The target is the serine-protein kinase RsbW from Tissierellia.

Target sequence: MNDKIELKLPSKPEYISLIRLTASSIANNIDLNVDEIEDIKVCISEACINVLNFADTEEINVLFNLKEDGIYIEIKDVLEDIPEDVEHSKQGIMGLLIINSLMDSVEFKDSHIIMIKYI

Starting nanobody, numbered sequentially along the chain: EVQLQASGGGLVQAGGSLRLSCAASGRSLRLSTVAWFRQAPGKEREFVTAIVWLNGSASYTDSVKGRFTISRDNAKNTVYLEMNSLKPEDTAVYYCATFYGFTNDIARLEELMDYWGQGTQVTVSS

Computed backbone of the complex, before any changes:
Amino acid sequence: MNDKIELKLPSKPEYISLIRLTASSIANNIDLNVDEIEDIKVCISEACINVLNFADTEEINVLFNLKEDGIYIEIKDVLEDIPEDVEHSKQGIMGLLIINSLMDSVEFKDSHIIMIKYI
Amino acid sequence: EVQLQASGGGLVQAGGSLRLSCAASGRSLRLSTVAWFRQAPGKEREFVTAIVWLNGSASYTDSVKGRFTISRDNAKNTVYLEMNSLKPEDTAVYYCATFYGFTNDIARLEELMDYWGQGTQVTVSS
Repeated sequence: MNDKIELKLPSKPEYISLIRLTASSIANNIDLNVDEIEDIKVCISEACINVLNFADTEEINVLFNLKEDGIYIEIKDVLEDIPEDVEHSKQGIMGLLIINSLMDSVEFKDSHIIMIKYI
Repeated sequence: EVQLQASGGGLVQAGGSLRLSCAASGRSLRLSTVAWFRQAPGKEREFVTAIVWLNGSASYTDSVKGRFTISRDNAKNTVYLEMNSLKPEDTAVYYCATFYGFTNDIARLEELMDYWGQGTQVTVSS
């Protein structure tokens, strides 16, 4: 399996719920349980909040990549290096810690976060 | 983007201690996982230990638990490996490596590594 689903949405808080619903719909079609789906939804919210708070962009870009070994969720423009003295810096670090604790693997590449749940 | 310099290897008698260093330049290790791997002559490279920089969480292969300690120094952008109670079977070239990310699946850790330092030789004589 190698299905890809892309969302390009305005960079506004009200669209996070659409991304979460899309993730839930996709994850129900693969072998993930309710807790794993909730983990994904929480992590999507944390990553999108990072984009809203730190990225200079007008869009939220999300790629769901359904691979044989899991679901790979890529979100563009997630700030990797959060300076200690920036507004919301503690909240941003906490968001990354939450993602680390809930996802199986996380990669930061080319200003994308790639969040992975294995099946 | 990041360059890793491993150092601190040498010759030591069984039961002795060594401290390895992995200094990074070019990019902060803040959002990285840094790991040590080792390769003995004629053997496959194997995982030794890793640290997630952001929260300091460390993992170890079973054969080194209680003897090795991984740590980080934020100011120096450097990871240390304290090796105590060394055994002849610890003899290997030790490599530090990193990737920008985290994993809770240690079996995938080596394939996730994007940046590798030069090895440093550790030799433990009986």

All structures and binding effects described here are computed, and none has been measured.

The first mutant makes four changes to the starting nanobody, our initial baseline: V52Q in CDR2, and G101T, F102P and D114V in CDR3. F102 rests against target N100, V106 and F108 and shares a backbone hydrogen bond with V106, while the other three only graze the target. The mutant is a much poorer predicted binder and cannot be placed reliably. Proline lacks a backbone NH and could break the pairing with V106, though the other changes may share the blame.

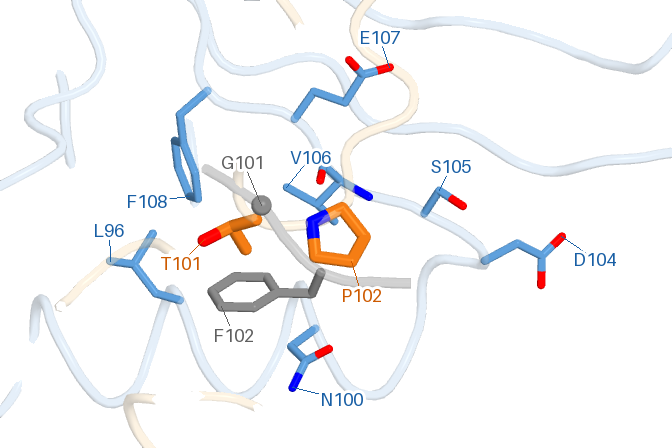
F102P and G101T laid onto the baseline's pose near target N100, V106 and F108, with old side chains gray, new ones orange and target residues blue. Each close-up shows one of several predicted models, with close polar atoms joined by dashes; the text follows the consensus of the predictions, so the two can differ.

G101T, D105R and L112I all alter light contacts in CDR3: G101 with target V106, E107 and F108, D105 with target D104 and Y118, and L112 with target S105 and E107. Together they are expected to hurt badly. No dependable pose emerges. Binder G101 lies between two residues that pair with a target strand, so a branched side chain may fit poorly there.

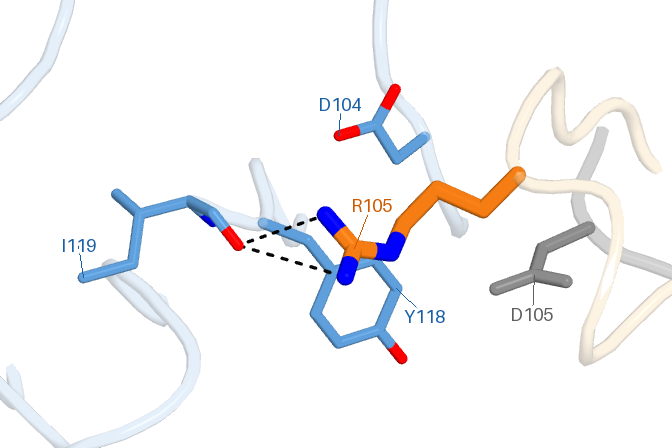
D105R beside target D104, Y118 and I119.

L112P alone replaces the CDR3 leucine that brushes target S105 and E107. The result is a far poorer predicted binder, with no trustworthy pose. Such faint contacts hardly explain the loss, which suggests that proline distorts the loop.

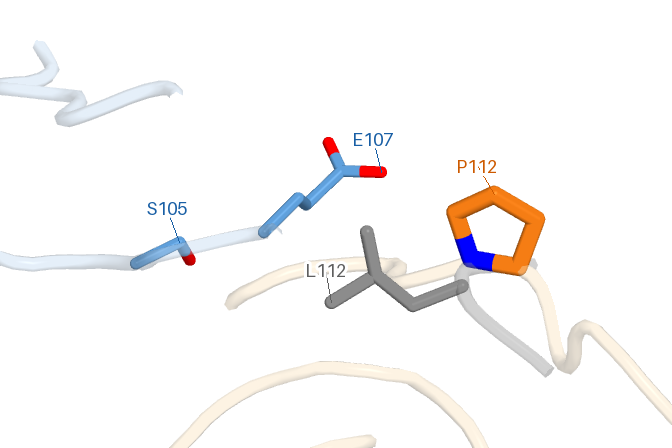
L112P laid onto the baseline's pose near target S105 and E107.

The next mutant combines S28P in CDR1 with F102W and N104K in CDR3. S28 has no lasting contact, F102 covers target N100, V106 and F108, and N104 hydrogen-bonds to the backbone of target N100, M103 and D104. This is a better predicted binder and becomes the baseline. W102 keeps the phenylalanine's partners, K104 keeps the D104 backbone bond and now reaches the backbone of target S101, and P28 grazes target D81. The larger ring may fill the space between helix and strand more fully, but no single change can take the credit.

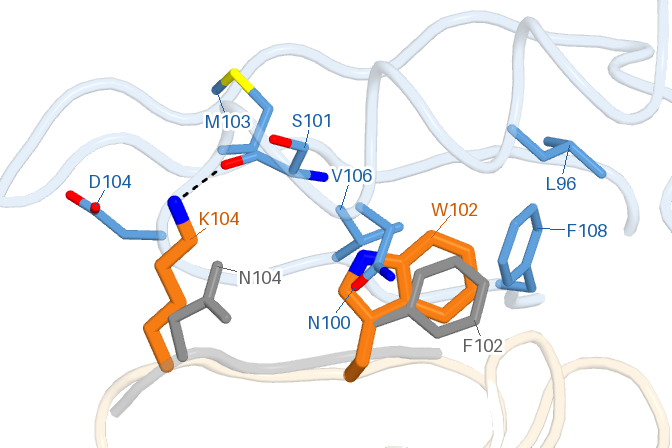
F102W and N104K among target N100, S101, D104, V106 and F108.

P28K, K104R, D105L and R108I come as a group. P28 skims target D81, K104 bonds to target S101 and D104, and D105 brushes target D104 and Y118. R108, in CDR3, lies against Y118 and forms a salt bridge with target D69. The group is expected to hurt. R104 gains a salt bridge to D104 but approaches the like charge of target K117, while L105 settles on Y118. I108 gives up the D69 bridge and most of its Y118 contact, a cost that may outweigh those gains.

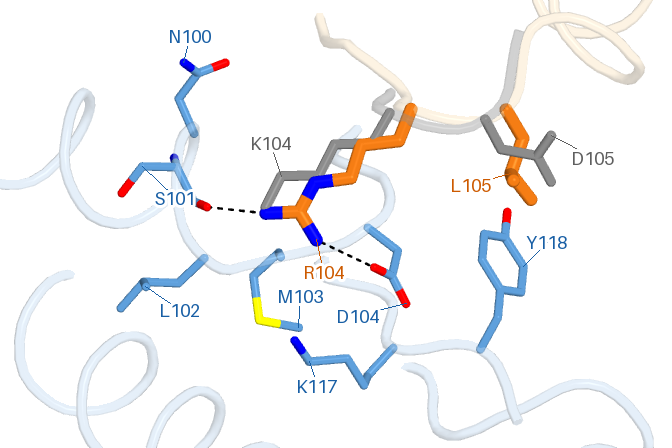
K104R and D105L near target S101, D104, K117 and Y118.

F99D, W102Q and T103H change the part of CDR3 that follows the target strand. F99 leans on target E107, W102 on target N100, V106 and F108, and T103 hydrogen-bonds to target D104 and S105. They yield a much poorer predicted binder whose position is uncertain. Losing two aromatic rings and putting an acid beside E107 are both plausible causes.

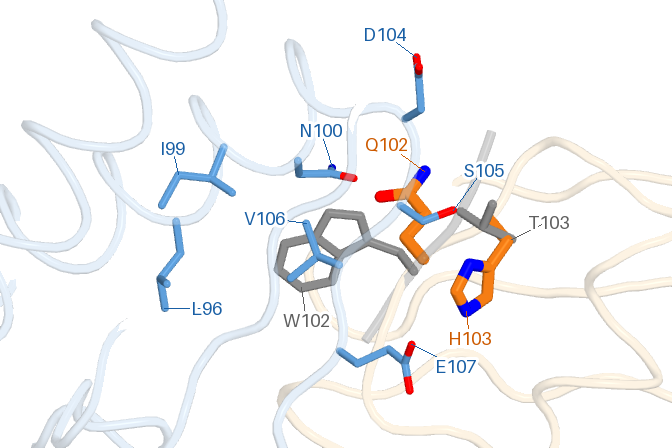
W102Q and T103H laid onto the baseline's pose near target N100, D104, S105 and V106.

L54W enlarges a CDR2 leucine that sits on L96 and L97 of the target helix. This change is expected to hurt. W54 contacts target L97 and N100, and although some contacts appear elsewhere, binder W102 no longer nestles against target V106 and F108. The extra bulk probably shifts how the nanobody seats.

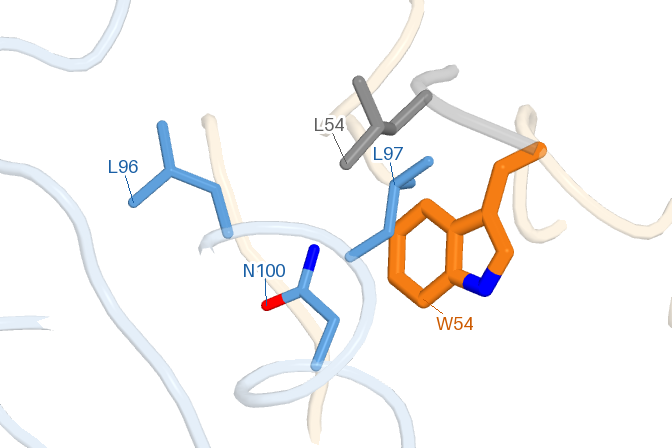
L54W against target L96, L97 and N100.

R30L and S32A in CDR1 accompany I106L and E111A in CDR3. Only R30 reaches the target, loosely, at E80, D81, I82 and I93. The combination is expected to help, and all four changes enter the baseline. L30 now rests on target I82, and binder W102 adds a contact with target L96. Matching leucine to a nonpolar patch is the likeliest explanation, although the three changes away from the interface could influence loop shape.

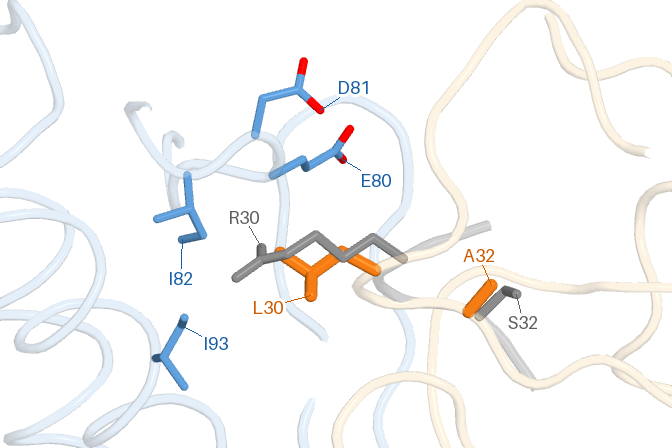
R30L and S32A with target E80, D81, I82 and I93.

W102T removes the ring that now spans target L96, I99, N100, V106 and F108. The mutant is a poorer predicted binder. Threonine preserves the backbone bond to V106 but fits snugly only against N100, and binder N55 and R108 lose their hydrogen bonds to the target. Backbone pairing apparently cannot make up for a side chain too small to cover this largely hydrophobic patch.

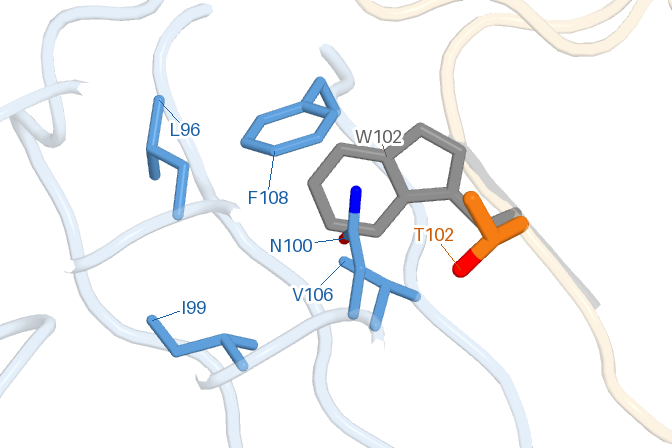
W102T among target L96, I99, N100, V106 and F108.

Y100D, G101S and L112Q also fall in CDR3. Y100 pairs its backbone with target F108, G101 lightly touches the same strand, and L112 lies on target E107. These changes are expected to hurt severely, and the model finds no convincing pose. As in both mutants carrying G101T, a side chain at 101 may crowd the strand, but that position is never changed alone.

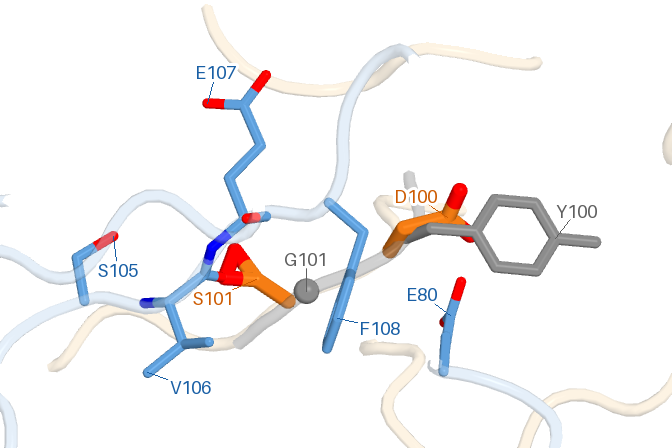
G101S and Y100D near target E80, V106, E107 and F108.

Another mutant carries L30Y, W102N, D105Y and R108K. L30 touches target I82, W102 fills the hydrophobic patch, D105 grazes target D104, and R108 holds target D69 and Y118. It is a far poorer predicted binder. Y30 hydrogen-bonds to target D81 and Y105 lies against D104 and Y118, but N102 retains only its backbone bond and K108 loses the salt bridge. New peripheral contacts seem unable to replace the central ring.

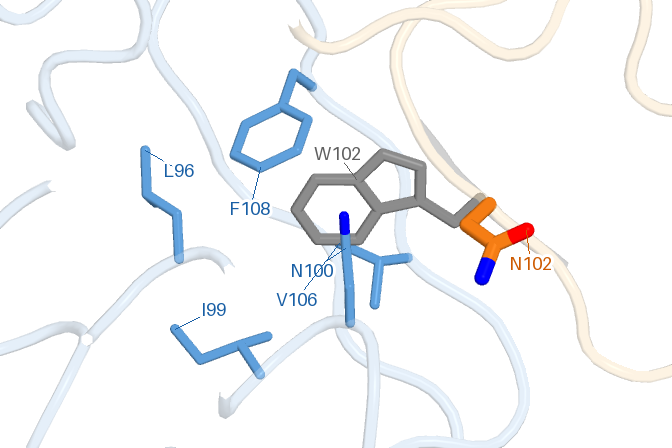
W102N with target L96, I99, N100, V106 and F108.

F99Y adds a hydroxyl to a CDR3 ring that, in this baseline, only skims target V106 and E107. It is expected neither to help nor to hurt appreciably, so F99 stays. Tyrosine makes the same faint contacts, suggesting that the hydroxyl finds no partner. Binder L112 loses its contact with E107, and binder D114 its salt bridge to target K109, at no evident cost.

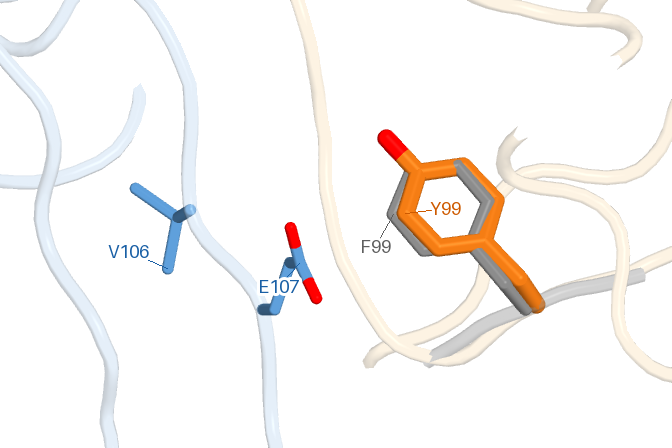
F99Y beside target V106 and E107.

L31T, N55W, Y100I and W102S involve all three CDRs. L31 lies against target E80 and F108, N55 hydrogen-bonds to target N100, Y100 pairs with the F108 backbone, and W102 bridges helix and strand. The set is expected to hurt greatly. T31 keeps its neighbors, W55 reaches target L97 and S101, and the backbone bonds survive. S102, however, trades broad packing for a hydrogen bond to N100, probably another case of a small polar residue leaving the patch uncovered.

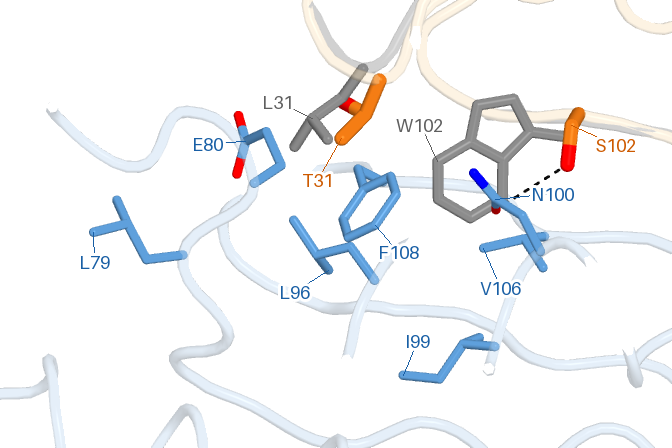
W102S and L31T near target E80, L96, N100, V106 and F108.

L31G deletes the CDR1 side chain that contacts target E80 and F108. This gives a better predicted binder, which becomes the baseline. G31 scarcely touches those residues, but binder P28 now presses on target D81 and binder L30 reaches target I93. Less bulk or greater backbone freedom likely lets the neighboring residues settle closer.

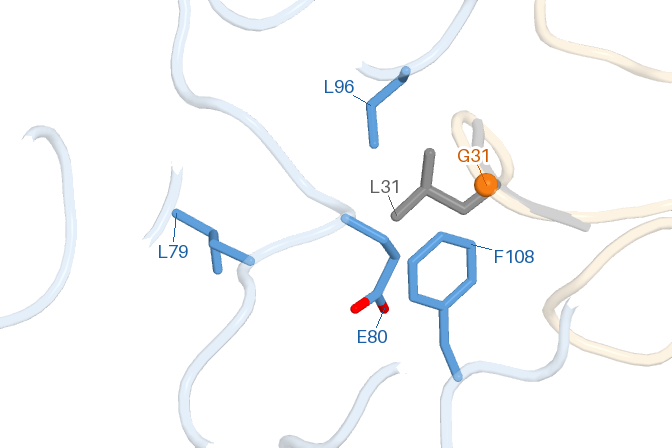
L31G near target L79, E80, L96 and F108.

L30F, R108N and D114T follow. L30 nestles among target D81, I82 and I93, R108 lies against and hydrogen-bonds to target Y118, and D114 brushes target K109. The trio is expected to hurt. F30 shifts to target E80 and D81, N108 and T114 make no lasting contact, and binder W102 loses target L96. Leaving the two isoleucines and releasing Y118 could both contribute.

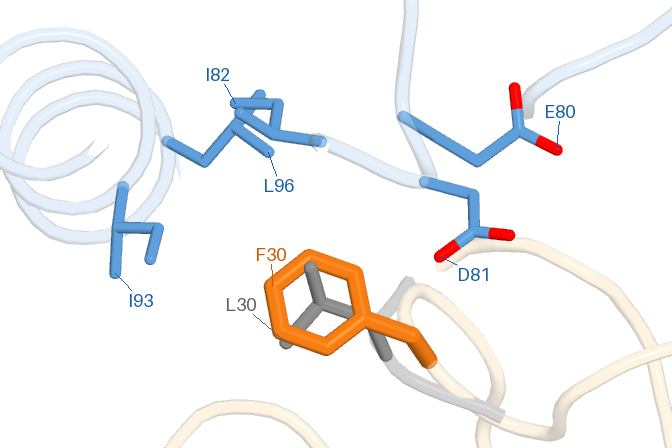
L30F with target E80, D81, I82, I93 and L96.

P28L, L54F and D105N replace residues that respectively rest on target D81, sit on target L96 and L97, and graze target D104. A much poorer predicted binder results. L28 loses contact, F54 keeps only L97, and N105 remains peripheral. Binder L30 also leaves target I82 and I93, and binder N55 loses its hydrogen bond. Proline may have been shaping CDR1, and phenylalanine, like tryptophan, may be too bulky at 54.

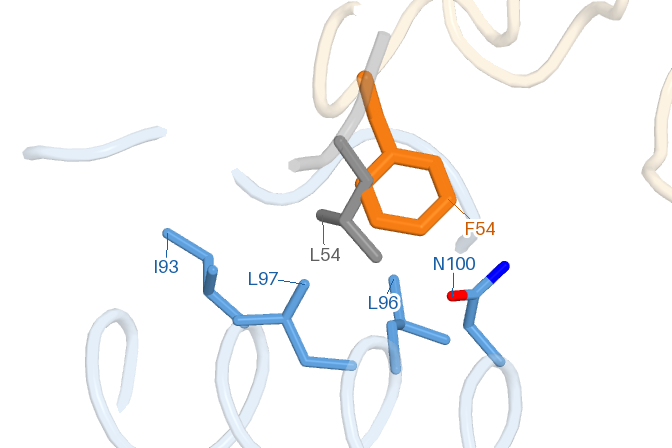
L54F against target I93, L96, L97 and N100.

N55L swaps the CDR2 amide that hydrogen-bonds to target N100 for a nonpolar group of similar size. The change is expected to hurt sharply. Leucine still touches N100 but cannot make that bond, while binder L30 loses target I82 and I93 and binder W102 loses target L96. The bond may therefore help align the other loops.

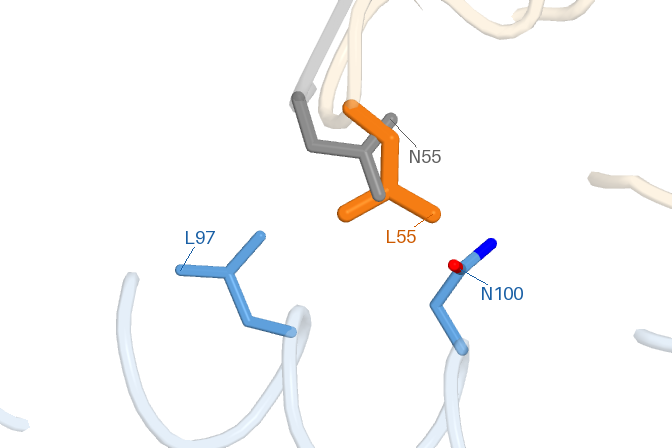
N55L beside target L97 and N100.

L30F, L54R and R108Y alter three separate contacts: L30 with target D81, I82 and I93, L54 with target L96 and L97, and R108 with target Y118. The mutant is a far poorer predicted binder and has no reliable placement. A charge against the helix's leucines is a likely liability, though the other two changes may add to it.

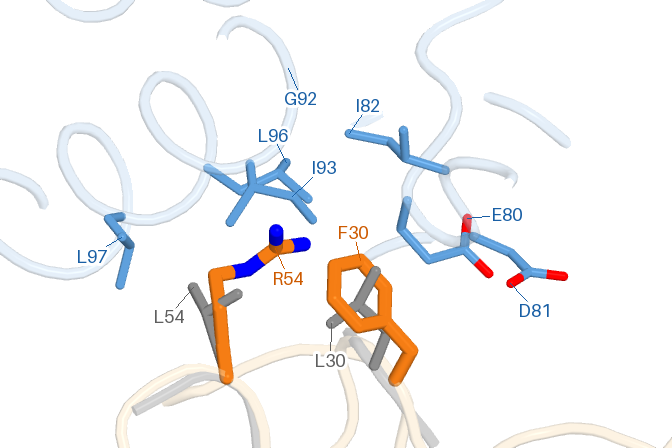
L30F and L54R laid onto the baseline's pose near target D81, I82, I93, L96 and L97.

The best design carries S28P, R30L, L31G, S32A, F102W, N104K, I106L and E111A. It is a much better predicted binder than the starting nanobody, and its interface is modelled with confidence.

Final sequence: EVQLQASGGGLVQAGGSLRLSCAASGRPLLGATVAWFRQAPGKEREFVTAIVWLNGSASYTDSVKGRFTISRDNAKNTVYLEMNSLKPEDTAVYYCATFYGWTKDLARLEALMDYWGQGTQVTVSS

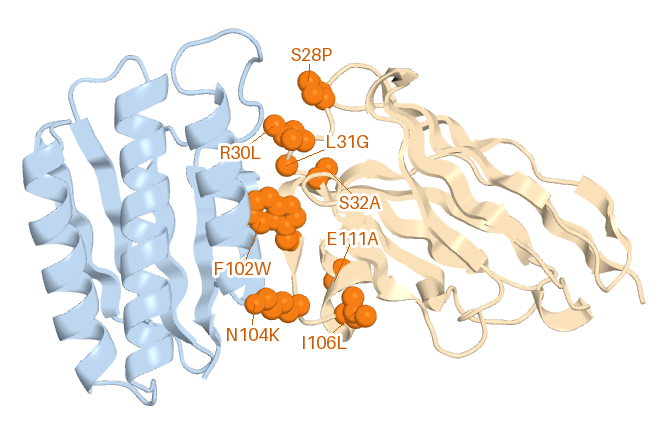
The whole final complex, with the target pale blue, the binder pale orange and side chains that differ from the start as orange spheres.

The predictions favor a CDR3 that runs along the target strand, with binder positions 100, 102 and 104 making backbone bonds to target F108, V106 and D104. Position 102 wants a large aromatic side chain, and tryptophan there covers target L96, I99, N100, V106 and F108. Around it, the favored design keeps G101, uses T103 to bond to target S105 and K104 to reach the backbone of target S101, and lays R108 on target Y118 and L112 on target E107. Evidence for these supporting positions comes mostly from combined changes.

On the target helix, the predictions favor a medium-sized nonpolar residue at binder position 54, such as leucine, and an asparagine at 55 to hydrogen-bond with target N100. In CDR1, R27 forms a salt bridge with target E80, while glycine at 31 appears to let P28 and L30 close onto target D81, I82 and I93.

Single changes argue against shrinking binder W102, enlarging L54, making N55 nonpolar and putting proline at 112. Grouped changes also cast doubt on a side chain at 101, an aromatic ring at 30 and replacing R108. Added contacts at the rim do not rescue predicted binding when the central packing is lost.